# Redesigning a nanobody against a bacterial synthase

The target was bacterial 2-C-methyl-D-erythritol 2,4-cyclodiphosphate synthase.

Target sequence: MIKVAIGQDSHRFEPEGSGKKLVLGGITIDGCPGLEGNSDADVVLHALTNAVSGITCVNILGEVADRMCREGITDSRAYLREALRHMKKEARILHVSISIEALRPKLSPHIERMRTSLAGLLGIEPGSIGITATTGEGLTEFGKGNGIFCTVILTADVPAE

Starting nanobody, numbered sequentially like the target: QVQLQESGGGLVQAGGSLRLSCAASGRTISTFVYGWFRQAPGKEREFVAAVDDILGKTYNADSVKGRFTISRDNAKNTVSLQMNSLKPEDTAVYYCAATREEKLELENVDYWGQGTQVTVSS

This is the structural model for those sequences.
């Protein structure tokens, strides 16, 4: 049975000089402030985690992830893993479509690295992960450079039970 | 499918060292926990060590603490087991293993390697 889910997330940038690193899609990107949050604030992994929760109907971001974070687990890959373990073992992720709205950083040089990182986290081919980016012509707070917004659409083949 | 292939086994004198390597190929899954089990003749397969790259944690069975060190090489997509101060009771077939669960346990292993023989002589 084919199931489709959507996930979203957004974060503000840290103040200039905070020293927090920017992590997107499991990779560190230099030359841009990190995102605010108690975790590494990887907005791409957060949106992906929410999309997985849309398939499993088990929410991870929120109470579960906040508890993990208070216990010192701030790597968003751990939140994604927690969501993935609720998928049936026979289920297969078929395709992931990712849309990012941001003025900064410039994302095109990093897309291939993000696709490879995400493919490894999900156990699928990089060719099954599409990433697009837009500034939205500066019409939003994200397009004005105040934060990053990410939407993920995920398609899975889930065994009927 | 994750495919696991061990290497580095062999014959070594007691007190010596050996380094096992496990290459993960096919669809490598970086959210998995990887590690090693071993099985001595006539005994049940037992946990040796594991590495959780996401949490930055390693785990060792009590019988090998201080002697064996597990590590992961992300560039080569390999998991290694450095075995020092080897004893005859370390003689076993060593199996690479991977799980989707948070902790590597015999009942939750999703993928096994074929095993590599380690023999420690007096």
């Amino acid at each position: 049975m084919i199931k489709v889910a959507i996930g979203q997330d957004s974060h503000r940038f840290e103040p200039e000089g905070s020293g927090k690193k920017l992590v997107l899609g499991g990779i560190t990107i230099d030359g841009c402030p990190g995102l605010e949050g108690n975790s590494d604030a990887d907005v791409v992994l957060h949106a992906l985690t929410n999309a997985v929760s849309g398939i499993t109907c088990v929410n991870i971001l929120g109470e579960v992830a906040d508890r993990m974070c208070r216990e010192g687990i701030t790597d968003s890959r751990a939140y994604l893993r927690e969501a993935l373990r609720h998928m049936k073992k026979e289920a297969r992720i078929l395709h992931v479509s990712i849309s990012i709205e941001a003025l900064r950083p410039k994302l095109s040089p990093h897309i291939e690295r993000m696709r490879t990182s995400l493919a490894g986290l999900l156990g699928i081919e990089p060719g099954s992960i599409g990433i697009t980016a837009t500034t939205g012509e500066g019409l939003t707070e994200f397009g004005k450079g105040n934060g990053i917004f990410c939407t993920v659409i995920l398609t899975a083949d889930v065994p009927a039970e | 499918q994750v495919q696991l292939q061990e290497s580095g086994g062999g014959l070594v004198q007691a007190g010596g060292s050996l380094r096992l390597s496990c290459a993960a190929s096919g669809r490598t899954i970086s959210t998995f926990v990887y590690g090693w089990f071993r099985q001595a003749p006539g005994k049940e397969r037992e946990f040796v060590a594991a590495v959780d790259d996401i949490l930055g944690k390693t785990y060792n069975a009590d019988s090998v603490k201080g002697r064996f060190t597990i590590s992961r090489d992300n560039a080569k997509n390999t998991v290694s087991l450095q075995m020092n101060s080897l004893k005859p009771e370390d003689t076993a077939v060593y199996y690479c293993a991977a799980t989707r669960e948070e902790k590597l346990e015999l009942e939750n292993v999703d993928y096994w390697g074929q095993g590599t023989q380690v023999t420690v002589s007096s």

Every structure here was modeled, and every binding effect is a prediction rather than a measurement.

## T31I + L55F + R100Q

The binder's Thr31 hydrogen-bonded with target Arg81 and Leu121, its Leu55 touched target Ile73, and its Arg100 bonded to the backbone of target Met87. With these replacements, the binder's predicted hold loosened.

The binder shifted. Phe55 and Gln100 found new contacts, but Ile31 had no stable partner. Losing threonine's hydroxyl may have contributed.

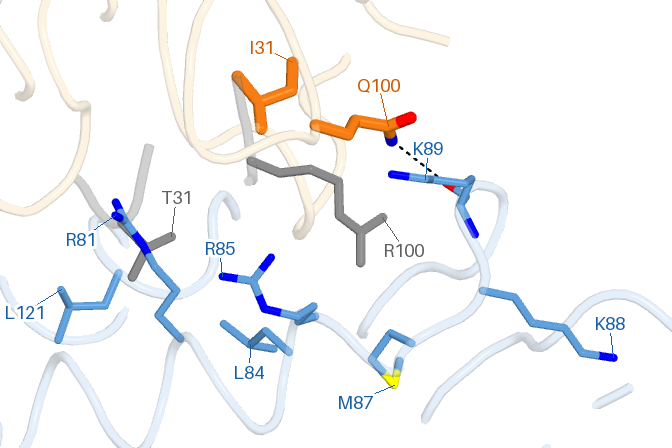
R100Q and T31I near target Arg81, Met87 and Lys89, with old side chains gray, new ones orange and target residues blue. Only one of the repeated predictions is pictured each time, with dashes for its possible hydrogen bonds; some don't hold up in repeat predictions, and the text doesn't count them.

## I29V + I54W + R100D + E102D

Binder Ile29 touched target Gly123, and Ile54 lay against target Arg77, Ala78 and Arg81. It would seem that this mutant left predicted affinity far lower.

No reliable pose emerged. One possible cause was Asp100, whose side chain cannot donate arginine's hydrogen bonds.

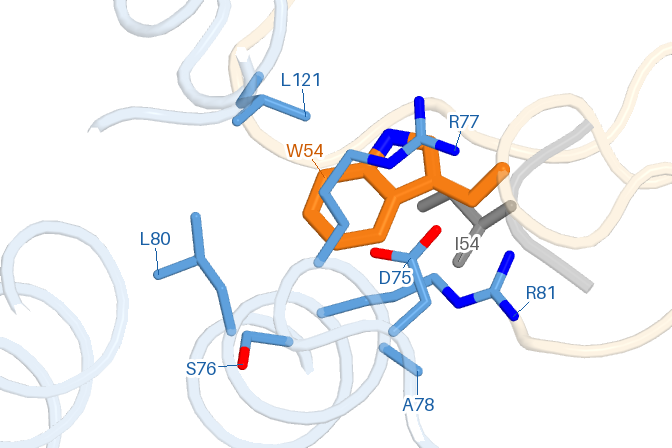
I54W, overlaid on the baseline pose, near target Arg77, Ala78 and Arg81.

## R27S + D52Y + L55I + R100K

Binder Arg27 and Asp52 formed salt bridges with target Glu125 and Arg81, respectively. If tested, this mutant would be expected to fall far behind the baseline.

It could not be placed with confidence, perhaps because both bridging charges were gone.

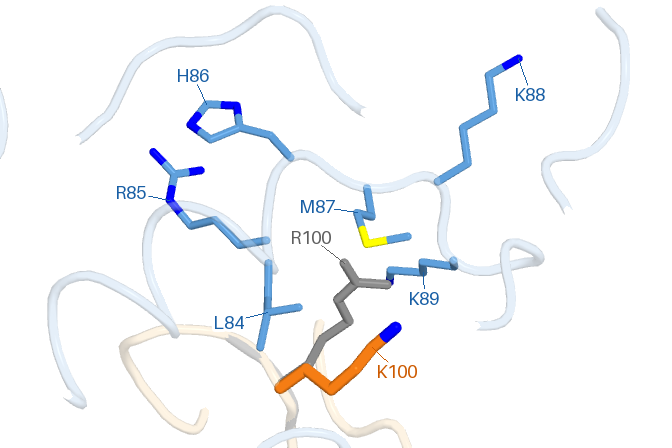
R100K, overlaid on the baseline pose, near target Met87 and Lys89.

## T28I + T31I + R100F + E102D

Binder Thr28 only grazed the target, while Thr31 and Arg100 hydrogen-bonded to its backbone. With this set, the modeled grip weakened greatly.

The pose was uncertain. Swapping hydrogen-bond donors for nonpolar side chains plausibly removed anchors.

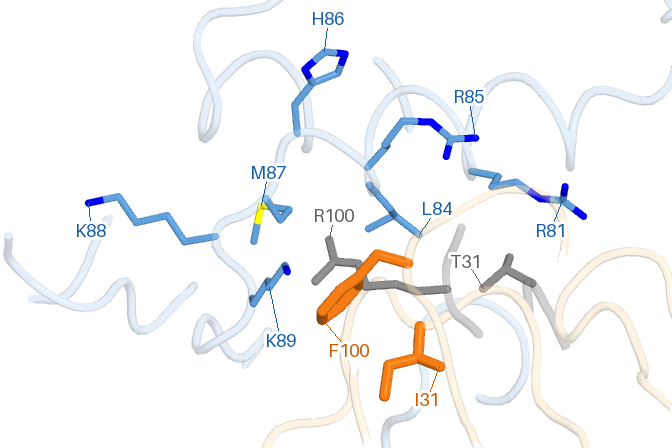
R100F and T31I near target Arg81, Met87 and Lys89.

## S30G + I54L + L55F + E101D

Binder Ser30 bonded to the backbone of target Gly120 and Leu121, Ile54 rested on the target's Arg77 helix, and Leu55 touched target Ile73. Predicted affinity appeared higher, and this mutant became the baseline.

In a shifted pose, Gly30 gave up those bonds, Leu54's backbone bonded to target Arg77, and Phe55 covered target Asp75 and Ala78. Binder Asp101, like the glutamate before it, only skimmed target Arg85. Glycine's flexibility may have helped the loops settle, though no replacement was isolated.

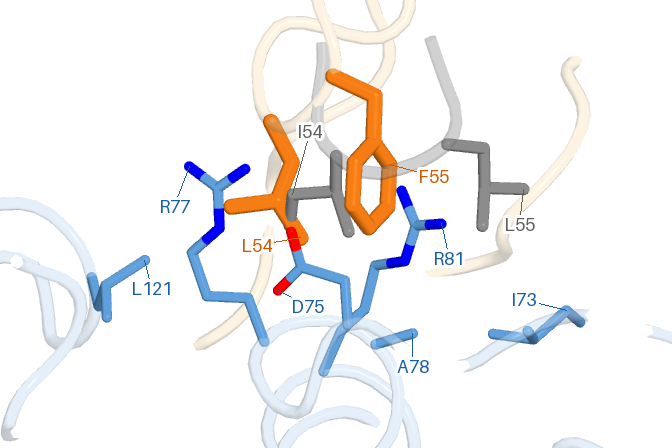
I54L and L55F near target Asp75, Arg77 and Ala78.

## T31M + F32I + E102S + K103I

Binder Thr31 now lacked a steady partner, while Phe32 leaned on target Arg81 and Leu121. Binder Glu102 and Lys103 made little or no contact. In a test, this mutant would be expected to beat the baseline, and it was carried forward.

Met31 nestled against target Leu80, Arg81 and Leu121 as binder Ile32 disengaged. Methionine's long, flexible chain probably suited this leucine patch. Elsewhere, binder Asp101 gained a salt bridge to target Arg85.

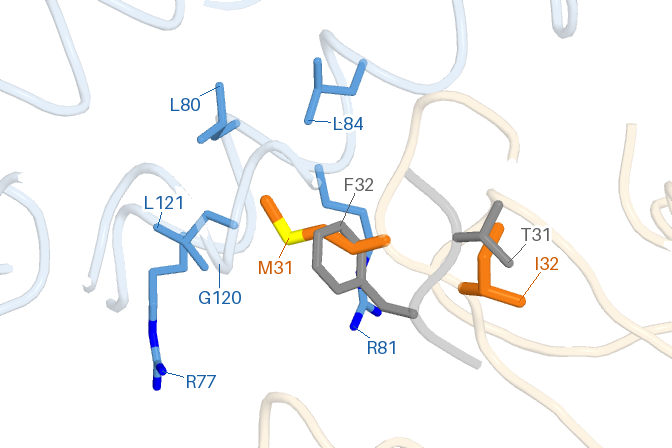
T31M and F32I near target Leu80, Arg81 and Leu121.

## R27K + L54F + F55Y + Y111D

Binder Leu54 touched target Arg77 and Arg81, Phe55 met target Asp75 and Ala78, and Tyr111 lay against target Lys89. With these replacements, the predicted hold loosened sharply.

Lys27, Phe54 and Tyr55 all found partners, but Asp111 lost target Lys89 despite its complementary charge. That loss, along with binder Arg100 letting go of target Arg85, may have outweighed the gains.

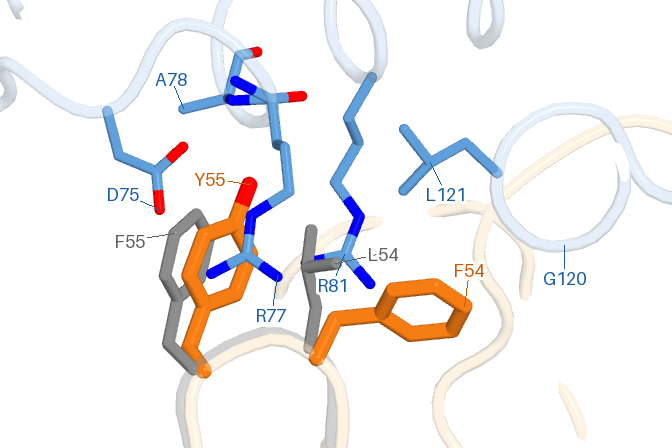
F55Y and L54F near target Arg77, Ala78 and Leu121.

## I29T + S102V + D110T + Y111P

Binder Ile29 sat against target Leu84, Met87 and Ile93, while the binder's Asp110 and Tyr111 held target Lys89. It would seem that these changes left modeled affinity much lower.

No convincing pose was found. Threonine likely suited the nonpolar patch poorly, and proline may have distorted its loop.

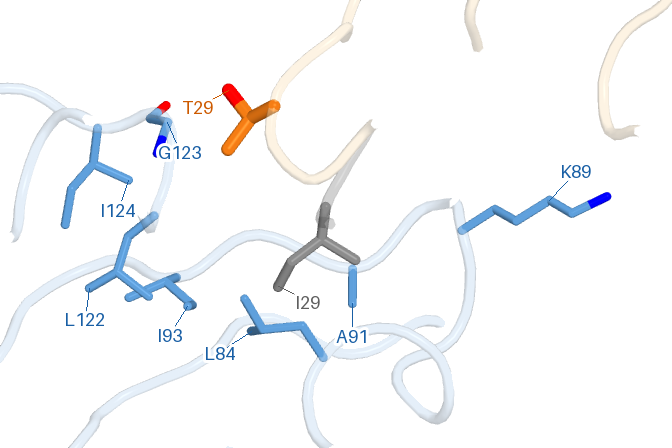
I29T, overlaid on the baseline pose, near target Leu84 and Ile93.

## R100K + S102P + Y111M

Binder Arg100 bonded to the backbone of target Leu84, Arg85 and Met87, while Ser102 brushed target Arg81. If tested, this mutant would be expected to trail the baseline badly.

Its placement was unresolved. Lysine keeps the charge but probably could not reproduce arginine's fan of hydrogen bonds.

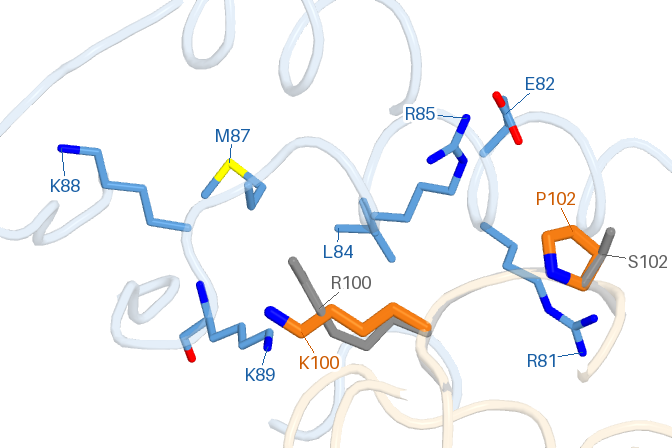
R100K and S102P, overlaid on the baseline pose, near target Arg81, Arg85 and Met87.

## V33F + D101I + Y111R

Binder Val33 grazed target Arg81, Asp101 paired with target Arg85, and Tyr111 touched target Lys89. With this trio, the computed grip became far weaker.

The model offered no dependable pose. Removing the acid and putting a positive charge near target Lys89 could both have hurt.

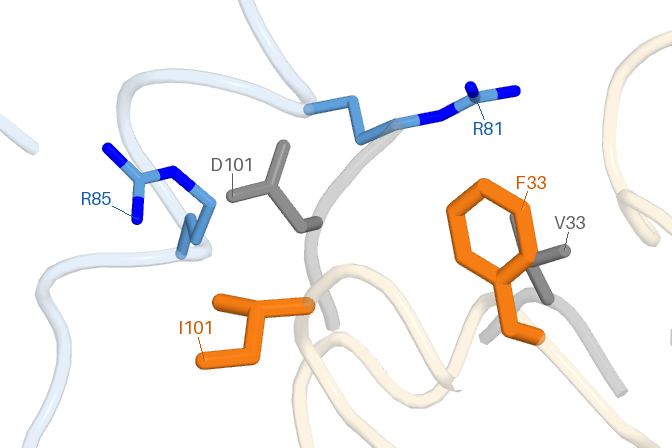
D101I and V33F near target Arg81 and Arg85.

## L54F + L104P + D110L

Binder Leu54 lay against target Arg77 and Arg81, Leu104 had no lasting contact, and Asp110 formed a salt bridge with target Lys89. The replacements seemed to leave predicted affinity higher, making this the new baseline.

Phe54 reached target Leu121 and bonded through its backbone to target Arg77. Leu110 traded the salt bridge for a backbone hydrogen bond, and binder Arg27 regained its bridge to target Glu125. Nonpolar packing may have helped, but L54F had also appeared in a much poorer mutant, so context evidently mattered.

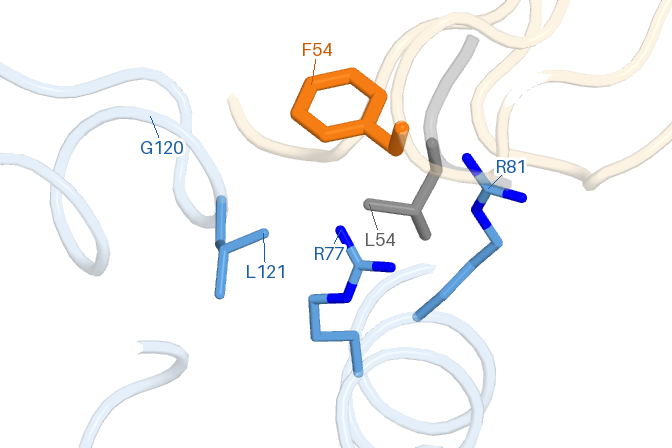
L54F near target Arg77 and Leu121.

## D52S + F54L + F55W + L110F

Binder Asp52 paired with target Arg81, and Phe54 touched target Leu121. Put to a test, this mutant would be expected to finish far behind the baseline.

Ser52 lost the bridge and Leu54 left target Leu121, while Trp55 touched less of the target helix than phenylalanine had. Weaker anchoring around target Arg81 was a likely cause.

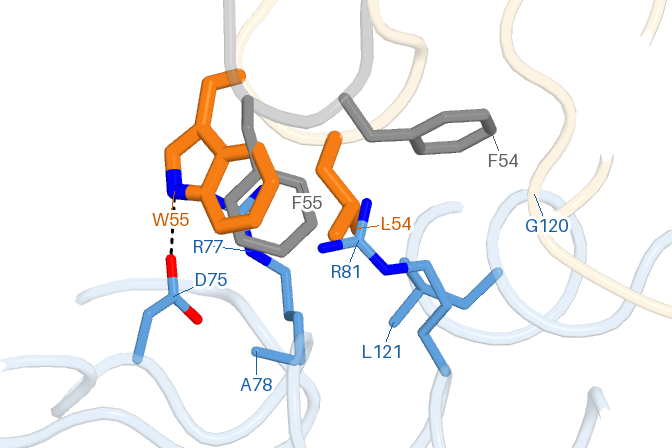
F55W and F54L near target Asp75, Arg77 and Arg81.

## I29F + D52R + F55M + Y111K

Binder Ile29 fitted against target Met87, Ala91, Arg92 and Ile93, while the binder's Asp52 and Tyr111 met basic target residues. With these replacements, the predicted hold slackened drastically.

No trustworthy pose remained. The added positive charges may have repelled target Arg81 and Lys89.

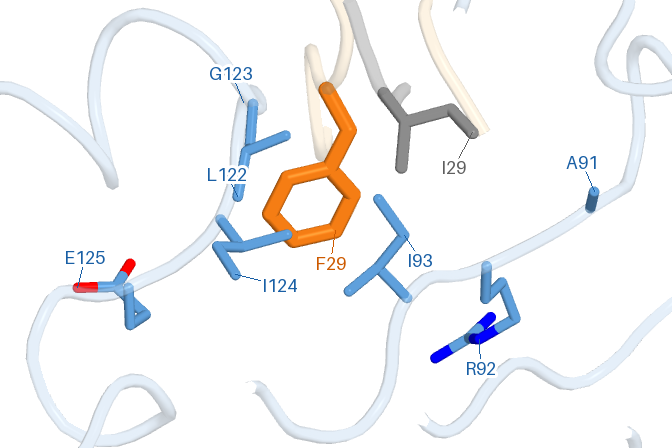
I29F, overlaid on the baseline pose, near target Ala91, Arg92 and Ile93.

## F55E + D101E + L110S

Binder Phe55 spread across target Asp75, Arg77, Ala78 and Arg81, and Leu110 held target Lys89. It would seem that computed affinity ended up far lower.

Glu55 bridged to target Arg77 but sat near the like charge of target Asp75. Binder Glu101 kept its bridge, while Ser110 nearly lost contact. Repulsion and lost packing probably outweighed the new ion pair.

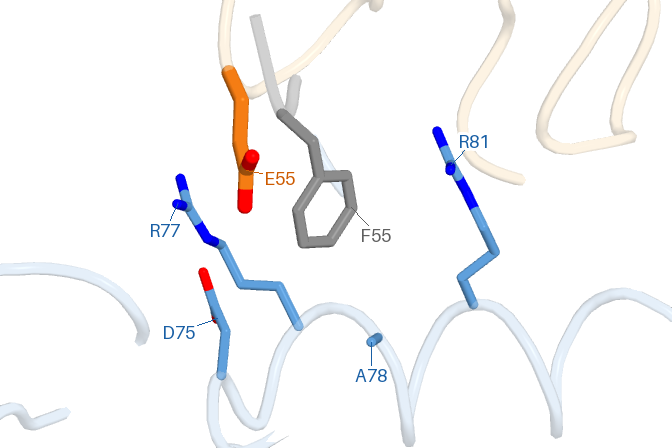
F55E near target Asp75 and Arg77.

## R27K + T28R + I29M + R100F

Binder Arg27 paired with target Glu125, and Arg100 bonded to the backbone of target Met87, Lys88 and Lys89. If tested, this mutant would be expected to rank far below the baseline.

Its pose was unclear, possibly because phenylalanine's ring could not supply those hydrogen bonds.

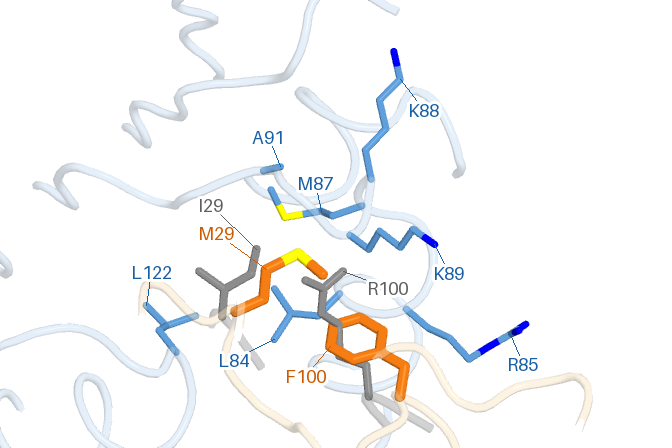
I29M and R100F near target Met87, Lys89 and Ala91.

## R27G + G30Y + F55Y + Y111F

Binder Gly30 bonded backbone to backbone with target Leu122, and Arg27 held target Glu125. With this set, the modeled grip loosened greatly.

The binder had no well-defined position. Tyrosine may have crowded the space glycine occupied, and Gly27 could form no salt bridge.

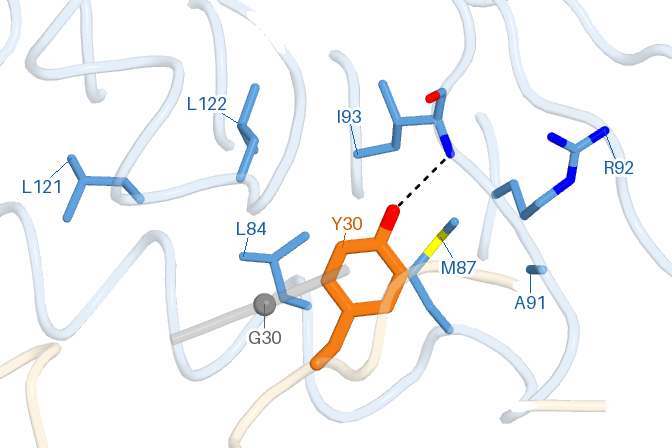
G30Y near target Leu84, Ile93 and Leu122.

## G30S + V33I + R100Y + L110F

Binder Gly30 and Arg100 both bonded to the target's backbone, and Leu110 held target Lys89. Predicted affinity appeared much lower after these replacements.

The binder shifted. Ser30 bonded to target Gly120, Tyr100 packed without arginine's hydrogen bonds, and Ile29 left target Met87, Ala91 and Arg92. This partial return to the starting contacts may explain the drop.

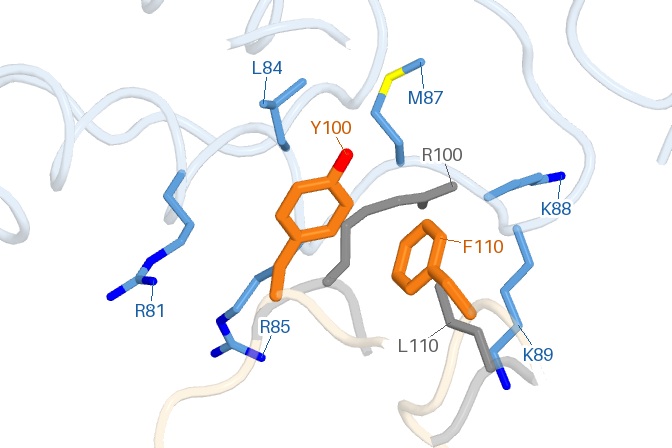
R100Y and L110F near target Leu84, Arg85 and Lys89.

## V33A + D52E + S102P

Binder Asp52 bridged to target Arg81, which the binder's Val33 and Ser102 only brushed. In a test, this mutant would be expected to land far behind the baseline.

Pro102 met that arginine, but Glu52 lost it. The bridge may have depended on side-chain length as well as charge.

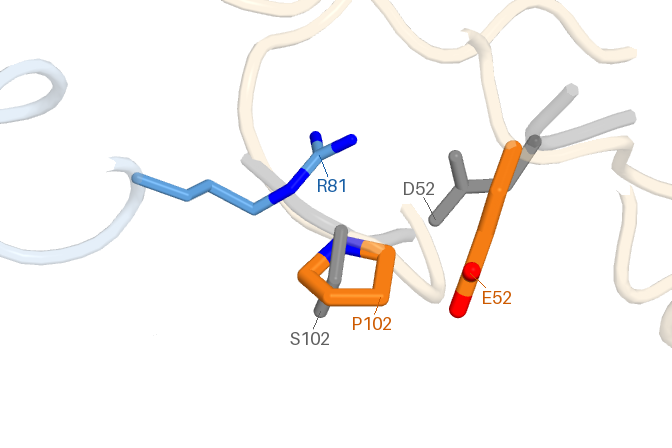
S102P and D52E near target Arg81.

## The final design

The best design combined S30G + T31M + F32I + I54F + L55F + E101D + E102S + K103I + L104P + D110L and was predicted to bind far better than the start.

Final sequence: QVQLQESGGGLVQAGGSLRLSCAASGRTIGMIVYGWFRQAPGKEREFVAAVDDFFGKTYNADSVKGRFTISRDNAKNTVSLQMNSLKPEDTAVYYCAATRDSIPELENVLYWGQGTQVTVSS

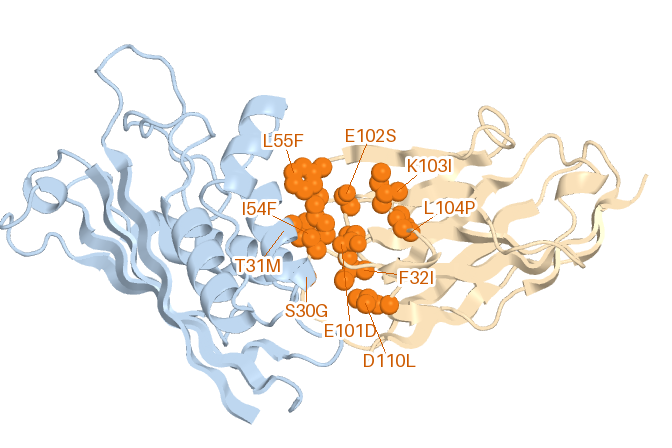
The final complex, with the target pale blue, the binder pale orange and changed side chains as orange spheres.

## What this target wants

Replacements always came in groups, so individual preferences remain inferences. The predictions favored nonpolar packing: binder Ile29 beside target Ile93, Met31 and Phe54 against target Leu121, Phe55 over target Ala78, and Leu110 and Tyr111 along target Lys89.

They also favored precise polar anchors: binder Asp52 and Asp101 for target Arg81 and Arg85, Arg27 for target Glu125, Arg100 for the target backbone from Met87 to Lys89, and a small Gly30 beside target Leu122.

They disfavored mutants that replaced binder Arg100 or Asp52, even with the same charge, or that put bulk at binder position 30 or a charge at 55 or 111.